The surface this antibody covers is a mixed patch of helix, strand and loop, where greasy side chains sit among lysines, acids and an asparagine. It belongs to the group-specific protein from Jeotgalibacillus salarius, perhaps one domain of it. Every structure and every verdict below is a prediction that rests on a modeled interface score, not on a measurement. VH and VL name the antibody's chains, and residues are numbered straight along each chain.

Target sequence: MVEVKLNQEYIESEFKKELSKRLDQLEGQTLFWDMNELLRQTCMSVNFLKEHFLYEKDFPKYRVGKKWVFPAKEVSEYLLERIKQYPYE

Starting antibody, the first parent sequence: VH: EVQLVESGGGLVQPGGSLRLSCAASGFTEPIEDLHWVRQAPGQGLEWVAYIDPEFDFTSYADSVKGRFTISADTSKNTAYLQMNSLRAEDTAVYYCARYNEDIGYRDAGGALAYWGQGTLVTVSS VL: DIQMTQSPSSLSASVGDRVTITCRASQSISKRLAWYQQKPGKAPKLLIYSTSNLQSGVPSRFSGSRSGTDFTLTISSLQPEDFATYYCQQYDYDTDRLTFGQGTKVEIK

Structure prediction before any mutation:
């Protein structure tokens, strides 16, 4: 009982430490990316993004005034899912 | 039917400034992706700059980076090249050019189907 | 940057000749290469896009092909109006930059 409870608290403490480290790393990032930030974050060129992702109907982008903004979390999740489905050739 | 017309070229002293215009007409879409390409007298073609107004993106050749600024006014269907700190080696005919929108962006592969007539910029003391 | 080495720099040919011009890319560019014709005092004219696709209005005697990083423009039977300078052009998929070859002048023999 006590030993199991201590191991659970240790695991939770280590998880909270790692989560806090990850959150500190994310605090330097914006919630939305402009085009230049999208390029930096993805390491992709404008033409690569336009050819493969930007014009797909489900790609996360929103018009705010005259500019496109890209929600960082949704784009990251989208790209991970799409890269897993990409043909290997 | 479709047409690109450059203007604004002329004679300027080294260190001077000049703004080129590229007016587009006859296209199905407003001015979108556009390139500037130059050709020094008796020389080959040199890419200068690119703008994608939809995604607010610009890129420049290393030879002009920091001195030239490409911009667009989609309401006037016109692109611009602001050239500052001009040098003798910037002497060239300047063309604006676009891909063929009927082929589509992906299939065009960076090919420039439409070109203006060019405008001459001479940088001389 | 990707360098395009165009060869020859000039050639002399007669009407009816088969003419071949080559561009070699310093690294892979897939099929994203175009060919242009330019006459003195005129803007370049697109002939071939994406390696082998003929631009609308361009005569079928023009063709393009690729072997690895070597790209070839062929004129199967040279005509009087084909005496011009020819340029290849690639776009760098990774950097969104364009690069032209140095040009090939085709002259009457």
């Amino acid at each position: 009982m006590v030993e199991v409870k201590l191991n659970q608290e240790y695991i939770e403490s280590e998880f909270k430490k790692e989560l806090s480290k990850r959150l500190d790393q994310l605090e330097g990032q914006t919630l939305f990316w402009d085009m230049n930030e999208l390029l930096r974050q993805t390491c992709m060129s404008v033409n690569f993004l336009k050819e493969h992702f930007l014009y797909e109907k489900d790609f996360p982008k929103y018009r705010v005034g005259k500019k496109w903004v890209f929600p960082a979390k949704e784009v990251s999740e989208y790209l991970l899912e799409r890269i897993k489905q990409y043909p290997y050739e | 039917e479709v047409q690109l017309v450059e203007s604004g070229g002329g004679l300027v002293q080294p260190g001077g400034s000049l703004r080129l215009s590229c007016a587009a007409s006859g296209f199905t879409e407003p001015i979108e992706d556009l390139h500037w390409v130059r050709q020094a007298p008796g020389q080959g073609l040199e890419w200068v700059a690119y703008i994608d107004p939809e995604f607010d993106f610009t890129s420049y050749a290393d030879s002009v980076k920091g001195r030239f600024t490409i911009s667009a006014d989609t309401s006037k269907n016109t692109a611009y090249l602001q050239m500052n700190s001009l040098r003798a080696e910037d002497t060239a005919v300047y063309y604006c050019a676009r891909y063929n929108e009927d082929i589509g962006y992906r299939d065009a592969g960076g090919a420039l189907a439409y070109w203006g007539q060019g405008t001459l910029v001479t940088v001389s003391s | 940057d990707i360098q395009m080495t165009q060869s020859p720099s000039s050639l002399s040919a007669s009407v009816g000749d088969r003419v071949t011009i080559t561009c070699r890319a310093s690294q892979s560019i897939s099929k994203r290469l175009a060919w242009y014709q330019q006459k003195p005092g005129k803007a370049p004219k697109l002939l071939i896009y994406s390696t082998s696709n003929l631009q609308s209005g361009v005569p079928s005697r023009f063709s393009g092909s690729r072997s690895g990083t070597d790209f070839t423009l062929t004129i199967s039977s040279l005509q009087p109006e084909d005496f011009a300078t020819y340029y290849c052009q690639q776009y760098d998929y990774d950097t969104d930059r364009l690069t032209f070859g140095q040009g090939t002048k085709v002259e009457i023999k």

In the starting model, VH supplies acids near target K50 and aromatic rings over the greasy area, while VL lies mainly along target S45 to E51.

Candidate 1: VH 52 and VL 96

Q: The edits are VH D52Y and VL D96W. VH D52 forms a salt bridge with target K50. VL D96 packs on S45 and hydrogen-bonds to N47 and to the backbone of V46 and N47. How does the pair fare?

A: It is predicted to be strongly deleterious, so the parent sequence stays. The model gives no reliable placement for either new side chain. A likely reason is charge: tyrosine cannot replace the acid that faces K50.

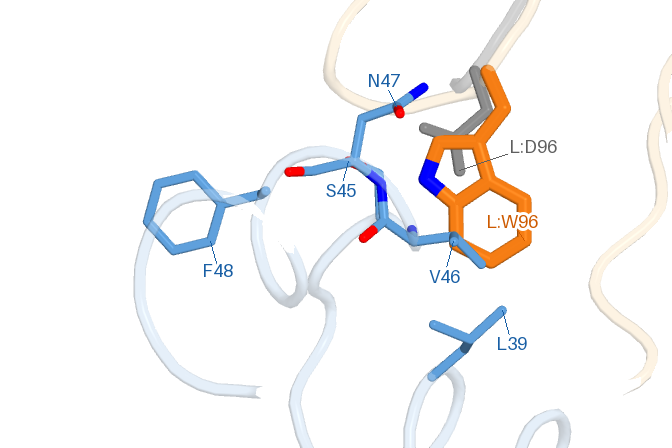
VL D96W laid onto the parent's pose, with the old side chain in gray, the new one in orange and target residues L39, S45, V46, N47 and F48 in blue. Only one of the repeated predictions is pictured each time, with dashes for its possible hydrogen bonds; a bond that most other predictions lack is treated as absent in the text.

Candidate 2: VH 33 and 57, VL 32 and 91

Q: The edits are VH D33K, VH F57S, VL R32K and VL Y91P. VH D33 pairs with target K50, VH F57 packs on L39 and V46, and VL Y91 packs on N47. VL R32 has no steady contact. What happens?

A: Predicted affinity is far lower, and the parent sequence is kept. No trustworthy pose emerges, so the new contacts are unknown. D33K probably hurts by setting one positive charge against another at K50, though four edits came together and the share of each is unknown.

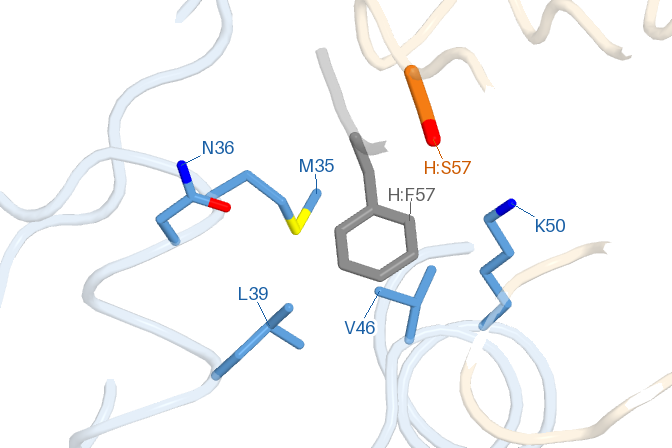
VH F57S beside target residues M35, N36, L39, V46 and K50.

Candidate 3: VH 50 and VL 96

Q: The edits are VH Y50F and VL D96L. VH Y50 hydrogen-bonds to target K50, and VL D96 has the polar contacts with S45, V46 and N47 described above. Can both positions go greasy?

A: This candidate is computed to be very unfavorable, and the parent sequence is unchanged. Again the new side chains cannot be placed with confidence. Both edits remove groups that hydrogen-bond to the target, and neither F nor L can restore those bonds, which may explain the drop.

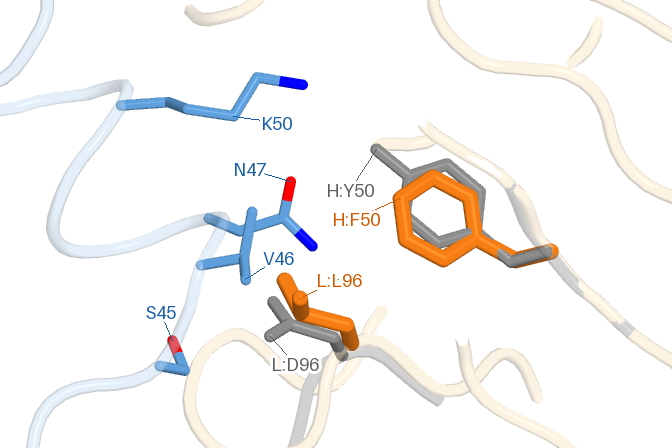
VL D96L and VH Y50F laid onto the parent's pose, with target residues S45, V46, N47 and K50.

Candidate 4: VH 33, 55, 105 and 106

Q: The edits are VH D33E, F55W, Y105L and R106S. D33 pairs with target K50. F55 packs on M35, K50, L54, Y55, W68 and F70. Y105 packs on N47 and K50 and hydrogen-bonds to N47. R106 packs on E51, hydrogen-bonds to its backbone and forms a salt bridge with E56. Is the exchange worthwhile?

A: It is predicted to be beneficial, and all four edits pass into the parent sequence. E33 keeps the salt bridge with K50. W55 still covers most of the greasy patch, reaches K61 and adds a hydrogen bond to Y55. L105 packs on N47 alone, and S106 hydrogen-bonds to E51. Elsewhere, the salt bridge from VH D56 to K67 is lost. The larger aromatic ring at 55 plausibly helps, but the candidate cannot separate it from the other three edits.

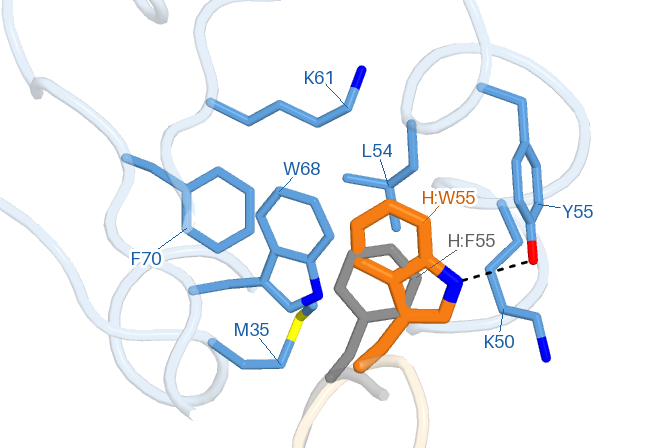
VH F55W beside target residues M35, K50, L54, Y55, K61, W68 and F70.

Candidate 5: VH 55 and 57

Q: The edits are VH W55F and F57Y. W55 has the contacts just described, and F57 packs on target M35, L39 and V46. Which way does the prediction move?

A: Predicted affinity is lower, so W55 and F57 remain in the parent sequence. Y57 keeps all three contacts of F57. F55 regains F70 but gives up K61 and the hydrogen bond to Y55, and backbone hydrogen bonds from VH E54 to R63 and W68 disappear. The smaller ring at 55, which has no polar group, is the likelier cost.

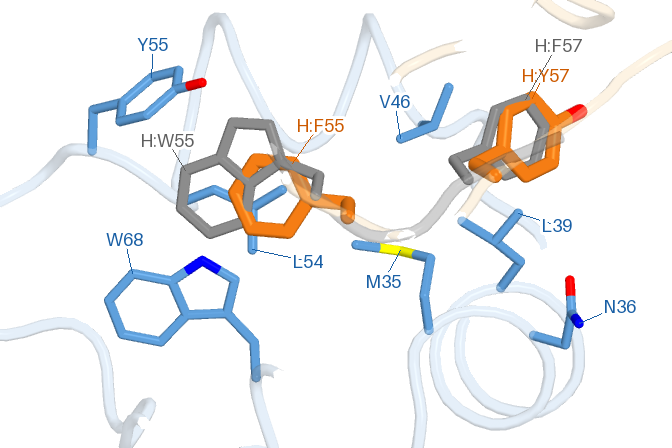
VH W55F and F57Y beside target residues M35, N36, L39, V46, L54, Y55 and W68.

Candidate 6: VH 57 and VL 96

Q: The edits are VH F57Y, now with W55 in place, and VL D96T. F57 packs on target M35, L39 and V46. VL D96 hydrogen-bonds to S45, to N47 and to the backbone of V46 and N47. Does the pair help?

A: The pair is computed to be favorable, and both edits join the parent sequence. Y57 holds L39 and V46 but not M35, and T96 only grazes V46 and N47. VL Y93 shifts its hydrogen bonding toward N47. The contacts do not clearly explain the gain. Perhaps threonine is accepted because it is small and still polar, unlike the W and L tried earlier.

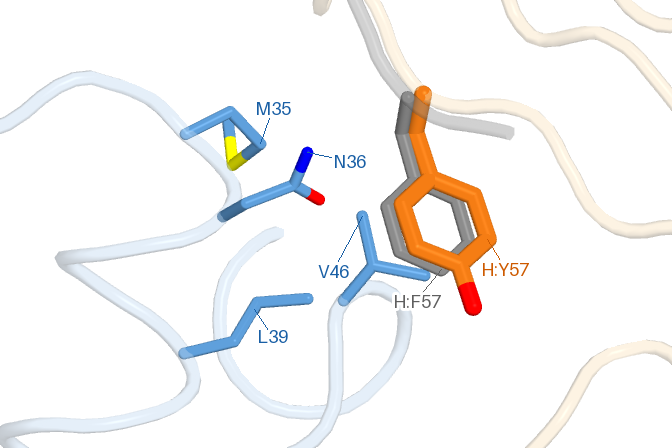
VH F57Y beside target residues M35, N36, L39 and V46.

Candidate 7: VH 54 and 57

Q: The edits are VH E54Q and Y57N. E54 packs on target Y55 and hydrogen-bonds to it, and its backbone bonds to W68. Y57 packs on L39 and V46. What is the effect?

A: It is predicted to be severely deleterious, and the parent sequence holds. The model offers no dependable pose. Asparagine is small and polar with no ring, so it probably covers greasy L39 and V46 poorly. The part played by E54Q is unresolved.

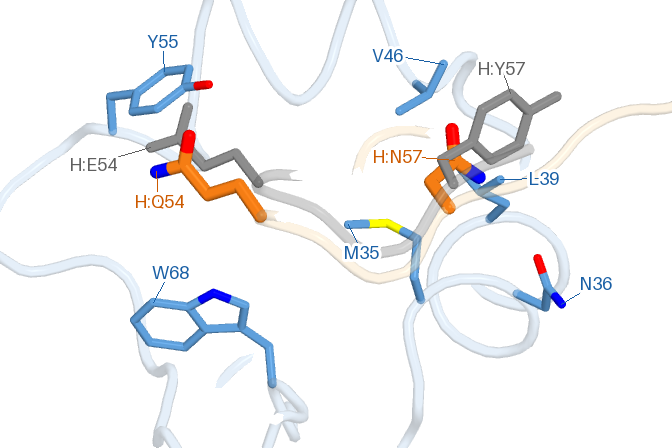
VH E54Q and Y57N beside target residues M35, N36, L39, V46, Y55 and W68.

Candidate 8: VH 54 and VL 96

Q: The edits are VH E54S and VL T96M. E54 contacts target Y55 and W68 as before, and T96 barely meets V46 and N47. Does a bulkier residue at VL 96 pay?

A: The change is computed to be unfavorable, and the parent sequence remains. M96 does pack on V46 and N47, but S54 keeps only its backbone hydrogen bond to W68, and VH L105 loses its packing on N47 and K50. Serine is probably too short to replace glutamate's contact with Y55.

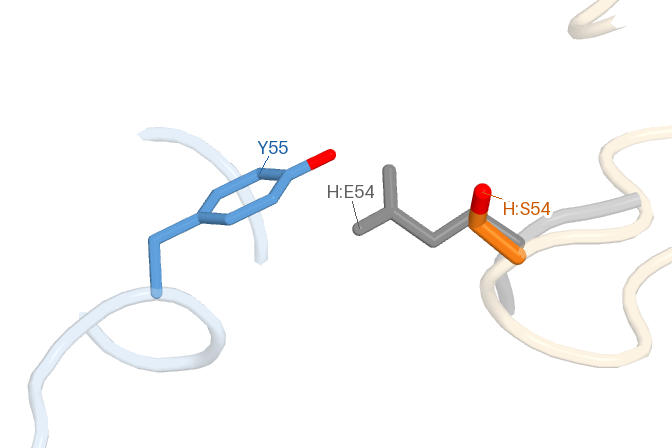
VH E54S beside target residue Y55.

Candidate 9: VH 55 and 105, VL 93 and 94

Q: The edits are VH W55V, VH L105S, VL Y93H and VL D94H. W55 covers target M35, K50, L54, Y55, K61 and W68. L105 packs on N47, K50 and E51. VL Y93 packs on N47, F48 and E51 and hydrogen-bonds along that stretch. VL D94 packs on S45 and hydrogen-bonds to it. Can the interface absorb all this?

A: Predicted affinity is much lower, and none of the edits is kept. The new contacts cannot be read from the model. Valine is far smaller than tryptophan and has no ring, so lost coverage at 55 is a reasonable suspect among the four.

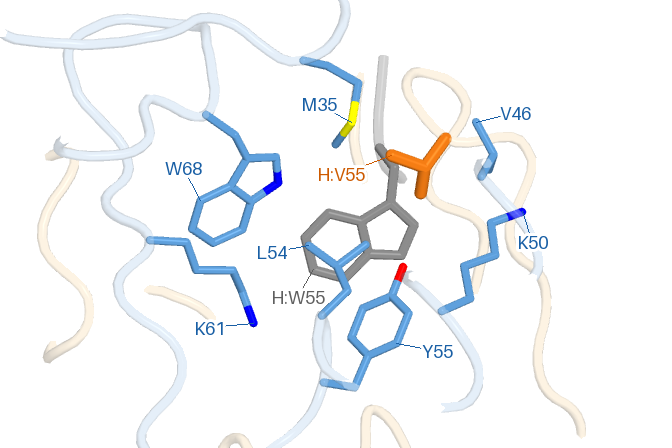
VH W55V beside target residues M35, V46, K50, L54, Y55, K61 and W68.

Candidate 10: VH 33, 52, 55 and 57

Q: The edits are VH E33L, D52G, W55F and Y57N. E33 and D52 both form salt bridges with target K50, W55 covers the greasy patch, and Y57 packs on L39 and V46. What follows?

A: The set is computed to be highly unfavorable, and the parent sequence is untouched. No pose can be relied on. Two acids facing K50 vanish at once, and that loss of charge pairing probably weighs heavily, though the aromatic edits may add to it.

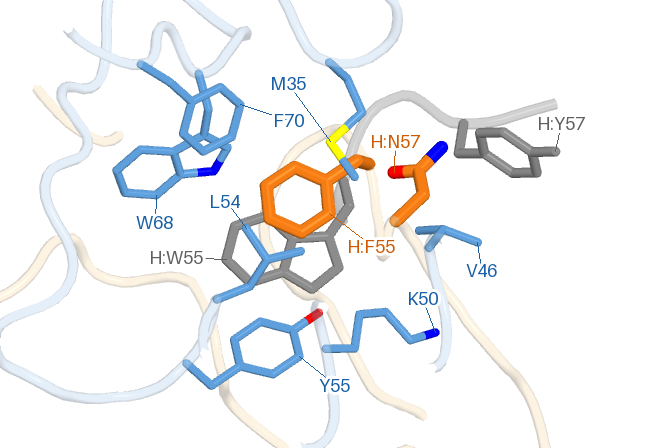
VH W55F and Y57N beside target residues M35, V46, K50, L54, Y55, W68 and F70.

Candidate 11: VH 55 and 57

Q: The edits are VH W55F and Y57I. W55 packs widely and hydrogen-bonds to target Y55, while Y57 packs on L39 and V46. Is a greasy, ringless residue enough at 57?

A: The pair is predicted to be strongly deleterious, so W55 and Y57 stay. The model settles on no clear placement. Both edits shrink an aromatic side chain, which likely reduces coverage of the target, but the two effects cannot be separated.

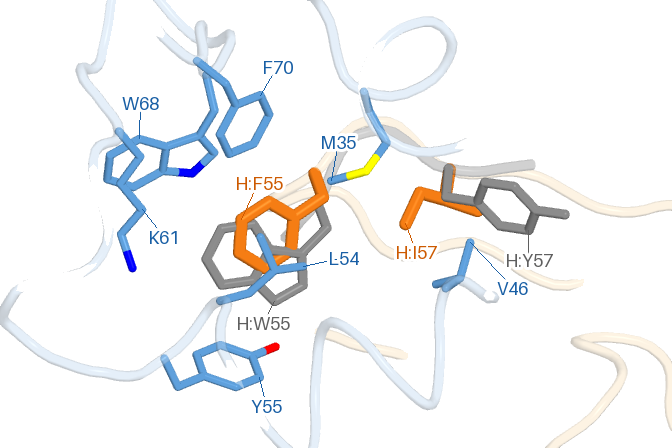
VH W55F and Y57I beside target residues M35, V46, L54, Y55, K61, W68 and F70.

Candidate 12: VH 52, 54 and 56, VL 94

Q: The edits are VH D52Q, VH E54I, VH D56Q and VL D94Q. D52 pairs with target K50, E54 contacts Y55 and W68, D56 hydrogen-bonds to the backbone of W68, and VL D94 contacts S45. Can neutral residues stand in for four acids?

A: Predicted affinity falls steeply, and the parent sequence keeps its acids. The new side chains have no credible pose. Glutamine is polar but uncharged, so it cannot form the salt bridge that D52 makes with K50. That is the plainest explanation, though not an isolated one.

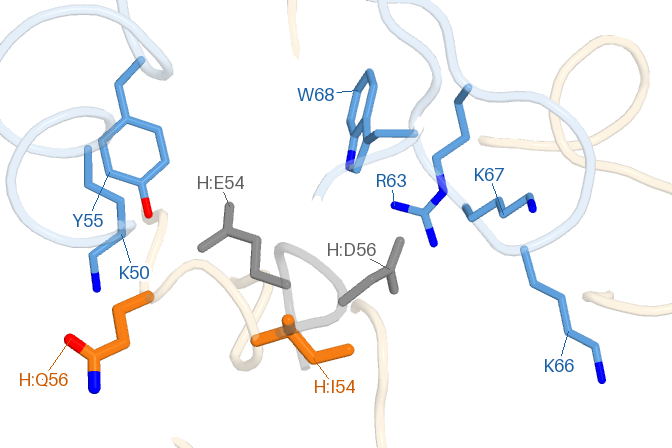
VH E54I and D56Q beside target residues K50, Y55, R63, K66, K67 and W68.

Candidate 13: VH 105, VL 93, 94 and 96

Q: The edits are VH L105F, VL Y93P, VL D94E and VL T96I. L105 packs on target N47, K50 and E51. VL Y93 contacts N47, F48 and E51, VL D94 contacts S45, and VL T96 only grazes V46 and N47. How does the new set compare?

A: It is predicted to be deleterious, and the parent sequence stands. I96 packs on V46 and N47, but F105 finds no steady contact, E94 barely reaches S45, and P93 keeps only a backbone hydrogen bond to N47. Proline lacks tyrosine's ring and hydroxyl, which probably accounts for much of the contact lost at 93.

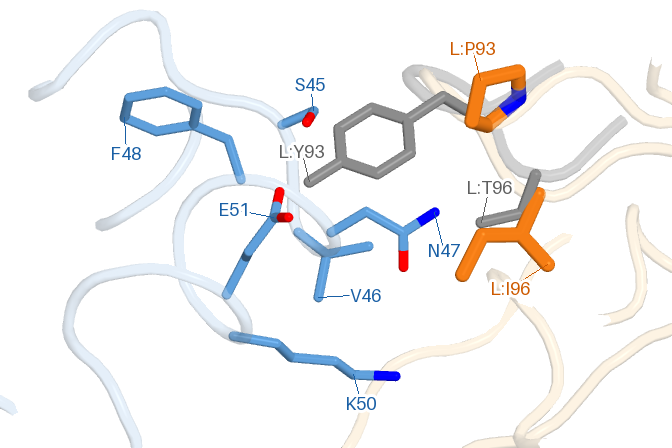
VL Y93P and T96I beside target residues S45, V46, N47, F48, K50 and E51.

Candidate 14: VH 32, 55 and 101, VL 92

Q: The edits are VH E32K, VH W55F, VH E101P and VL D92N. Only W55 has steady target contacts, on M35, K50, L54, Y55, K61 and W68. What is the result?

A: The candidate is computed to be unfavorable, and no edit is carried forward. K32 and P101 still touch nothing, and N92 just grazes N47. F55 gains F70 but loses K50, K61 and the hydrogen bond to Y55. The smaller ring at 55 is again the likeliest cause.

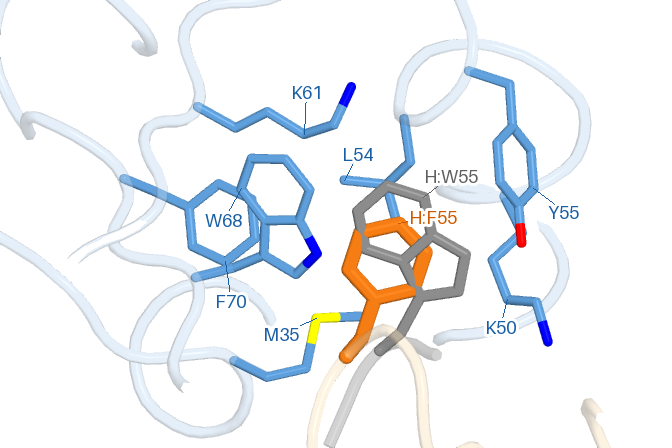
VH W55F beside target residues M35, K50, L54, Y55, K61, W68 and F70.

Candidate 15: VH 55, 57 and 106, VL 93

Q: The edits are VH W55Y, VH Y57N, VH S106T and VL Y93W. W55 and Y57 cover the greasy patch, S106 barely meets target E51, and VL Y93 contacts N47, F48 and E51. Do these substitutes serve?

A: Predicted affinity is far lower, and the parent sequence is retained. Y55 keeps much of the packing and hydrogen-bonds to K61 instead of Y55 on the target. N57 touches V46 but not L39, T106 touches nothing steadily, and W93 loses F48 and the side-chain hydrogen bond to E51. Small, polar asparagine is probably a poor match for the greasy pair under 57.

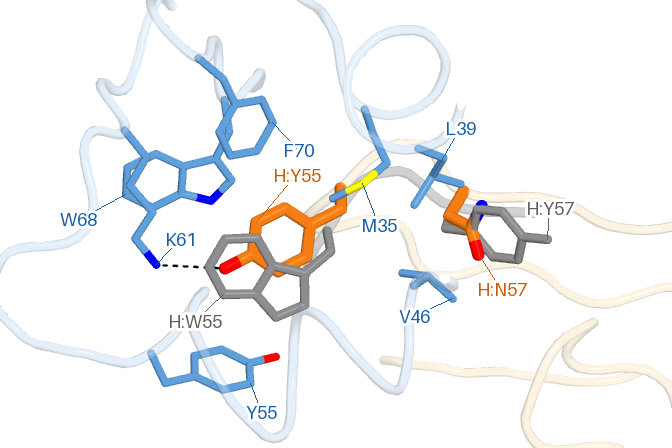
VH W55Y and Y57N beside target residues M35, L39, V46, Y55, K61, W68 and F70.

Candidate 16: VH 32 and 99

Q: The edits are VH E32K and Y99P. Neither old residue has a steady target contact. Can such edits matter?

A: They are predicted to be beneficial, and both enter the parent sequence. K32 and P99 still make no steady contact. VL Y91 gains a hydrogen bond to N47, while VL Y93 no longer packs on E51. These small shifts do not explain the gain, and neither edit can be credited alone.

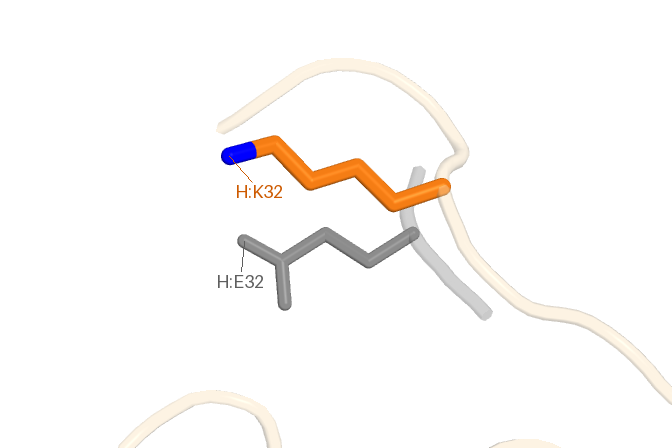
VH E32K, with no target residue close enough to be drawn.

The best sequence overall is the parent sequence as it now stands, with VH E32K, D33E, F55W, F57Y, Y99P, Y105L and R106S, and VL D96T. It is predicted to be far better than the start, with moderate confidence in its modeled interface.

Final antibody: VH: EVQLVESGGGLVQPGGSLRLSCAASGFTEPIKELHWVRQAPGQGLEWVAYIDPEWDYTSYADSVKGRFTISADTSKNTAYLQMNSLRAEDTAVYYCARPNEDIGLSDAGGALAYWGQGTLVTVSS VL: DIQMTQSPSSLSASVGDRVTITCRASQSISKRLAWYQQKPGKAPKLLIYSTSNLQSGVPSRFSGSRSGTDFTLTISSLQPEDFATYYCQQYDYDTTRLTFGQGTKVEIK

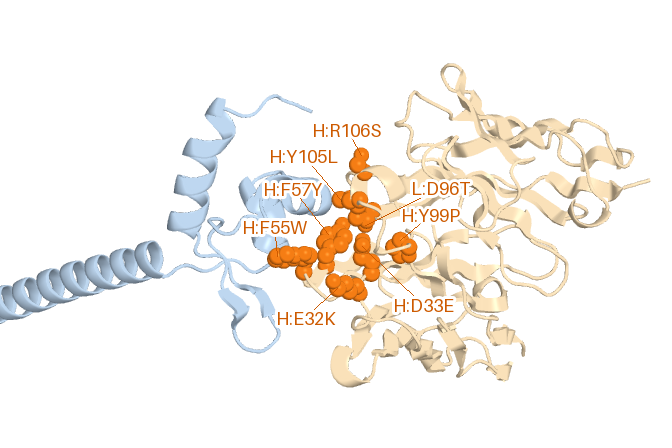
The whole final complex, with the target in pale blue, the binder in pale orange and the side chains that differ from the start as orange spheres.

What this target wants from a binder

The predictions favor acids at VH 33 and 52, facing target K50. Every candidate that put a neutral or positive residue at either position scores far lower, always alongside other edits. Y50 also bonds to K50 and is best kept.

VH 55 favors a large aromatic, with W preferred: each candidate that replaced it with F, Y or V ranks lower. VH 57 favors an aromatic too. F and Y both work there, while S, N and I appear only in strongly unfavorable sets. At VH 54, glutamate serves target Y55, and no candidate that replaced it improves.

On VL, Y93 is worth keeping for its contacts along N47, F48 and E51, and D94 for S45. At VL 96, small, polar threonine is favored over W, L, M or I, so extra greasy packing there is best avoided. VH 105 favors leucine, though its evidence is thinner.

Every candidate combined edits, so these remain leanings, not isolated effects. Residues away from the interface, such as VH 32 and 99, may matter too, for reasons the contacts do not show.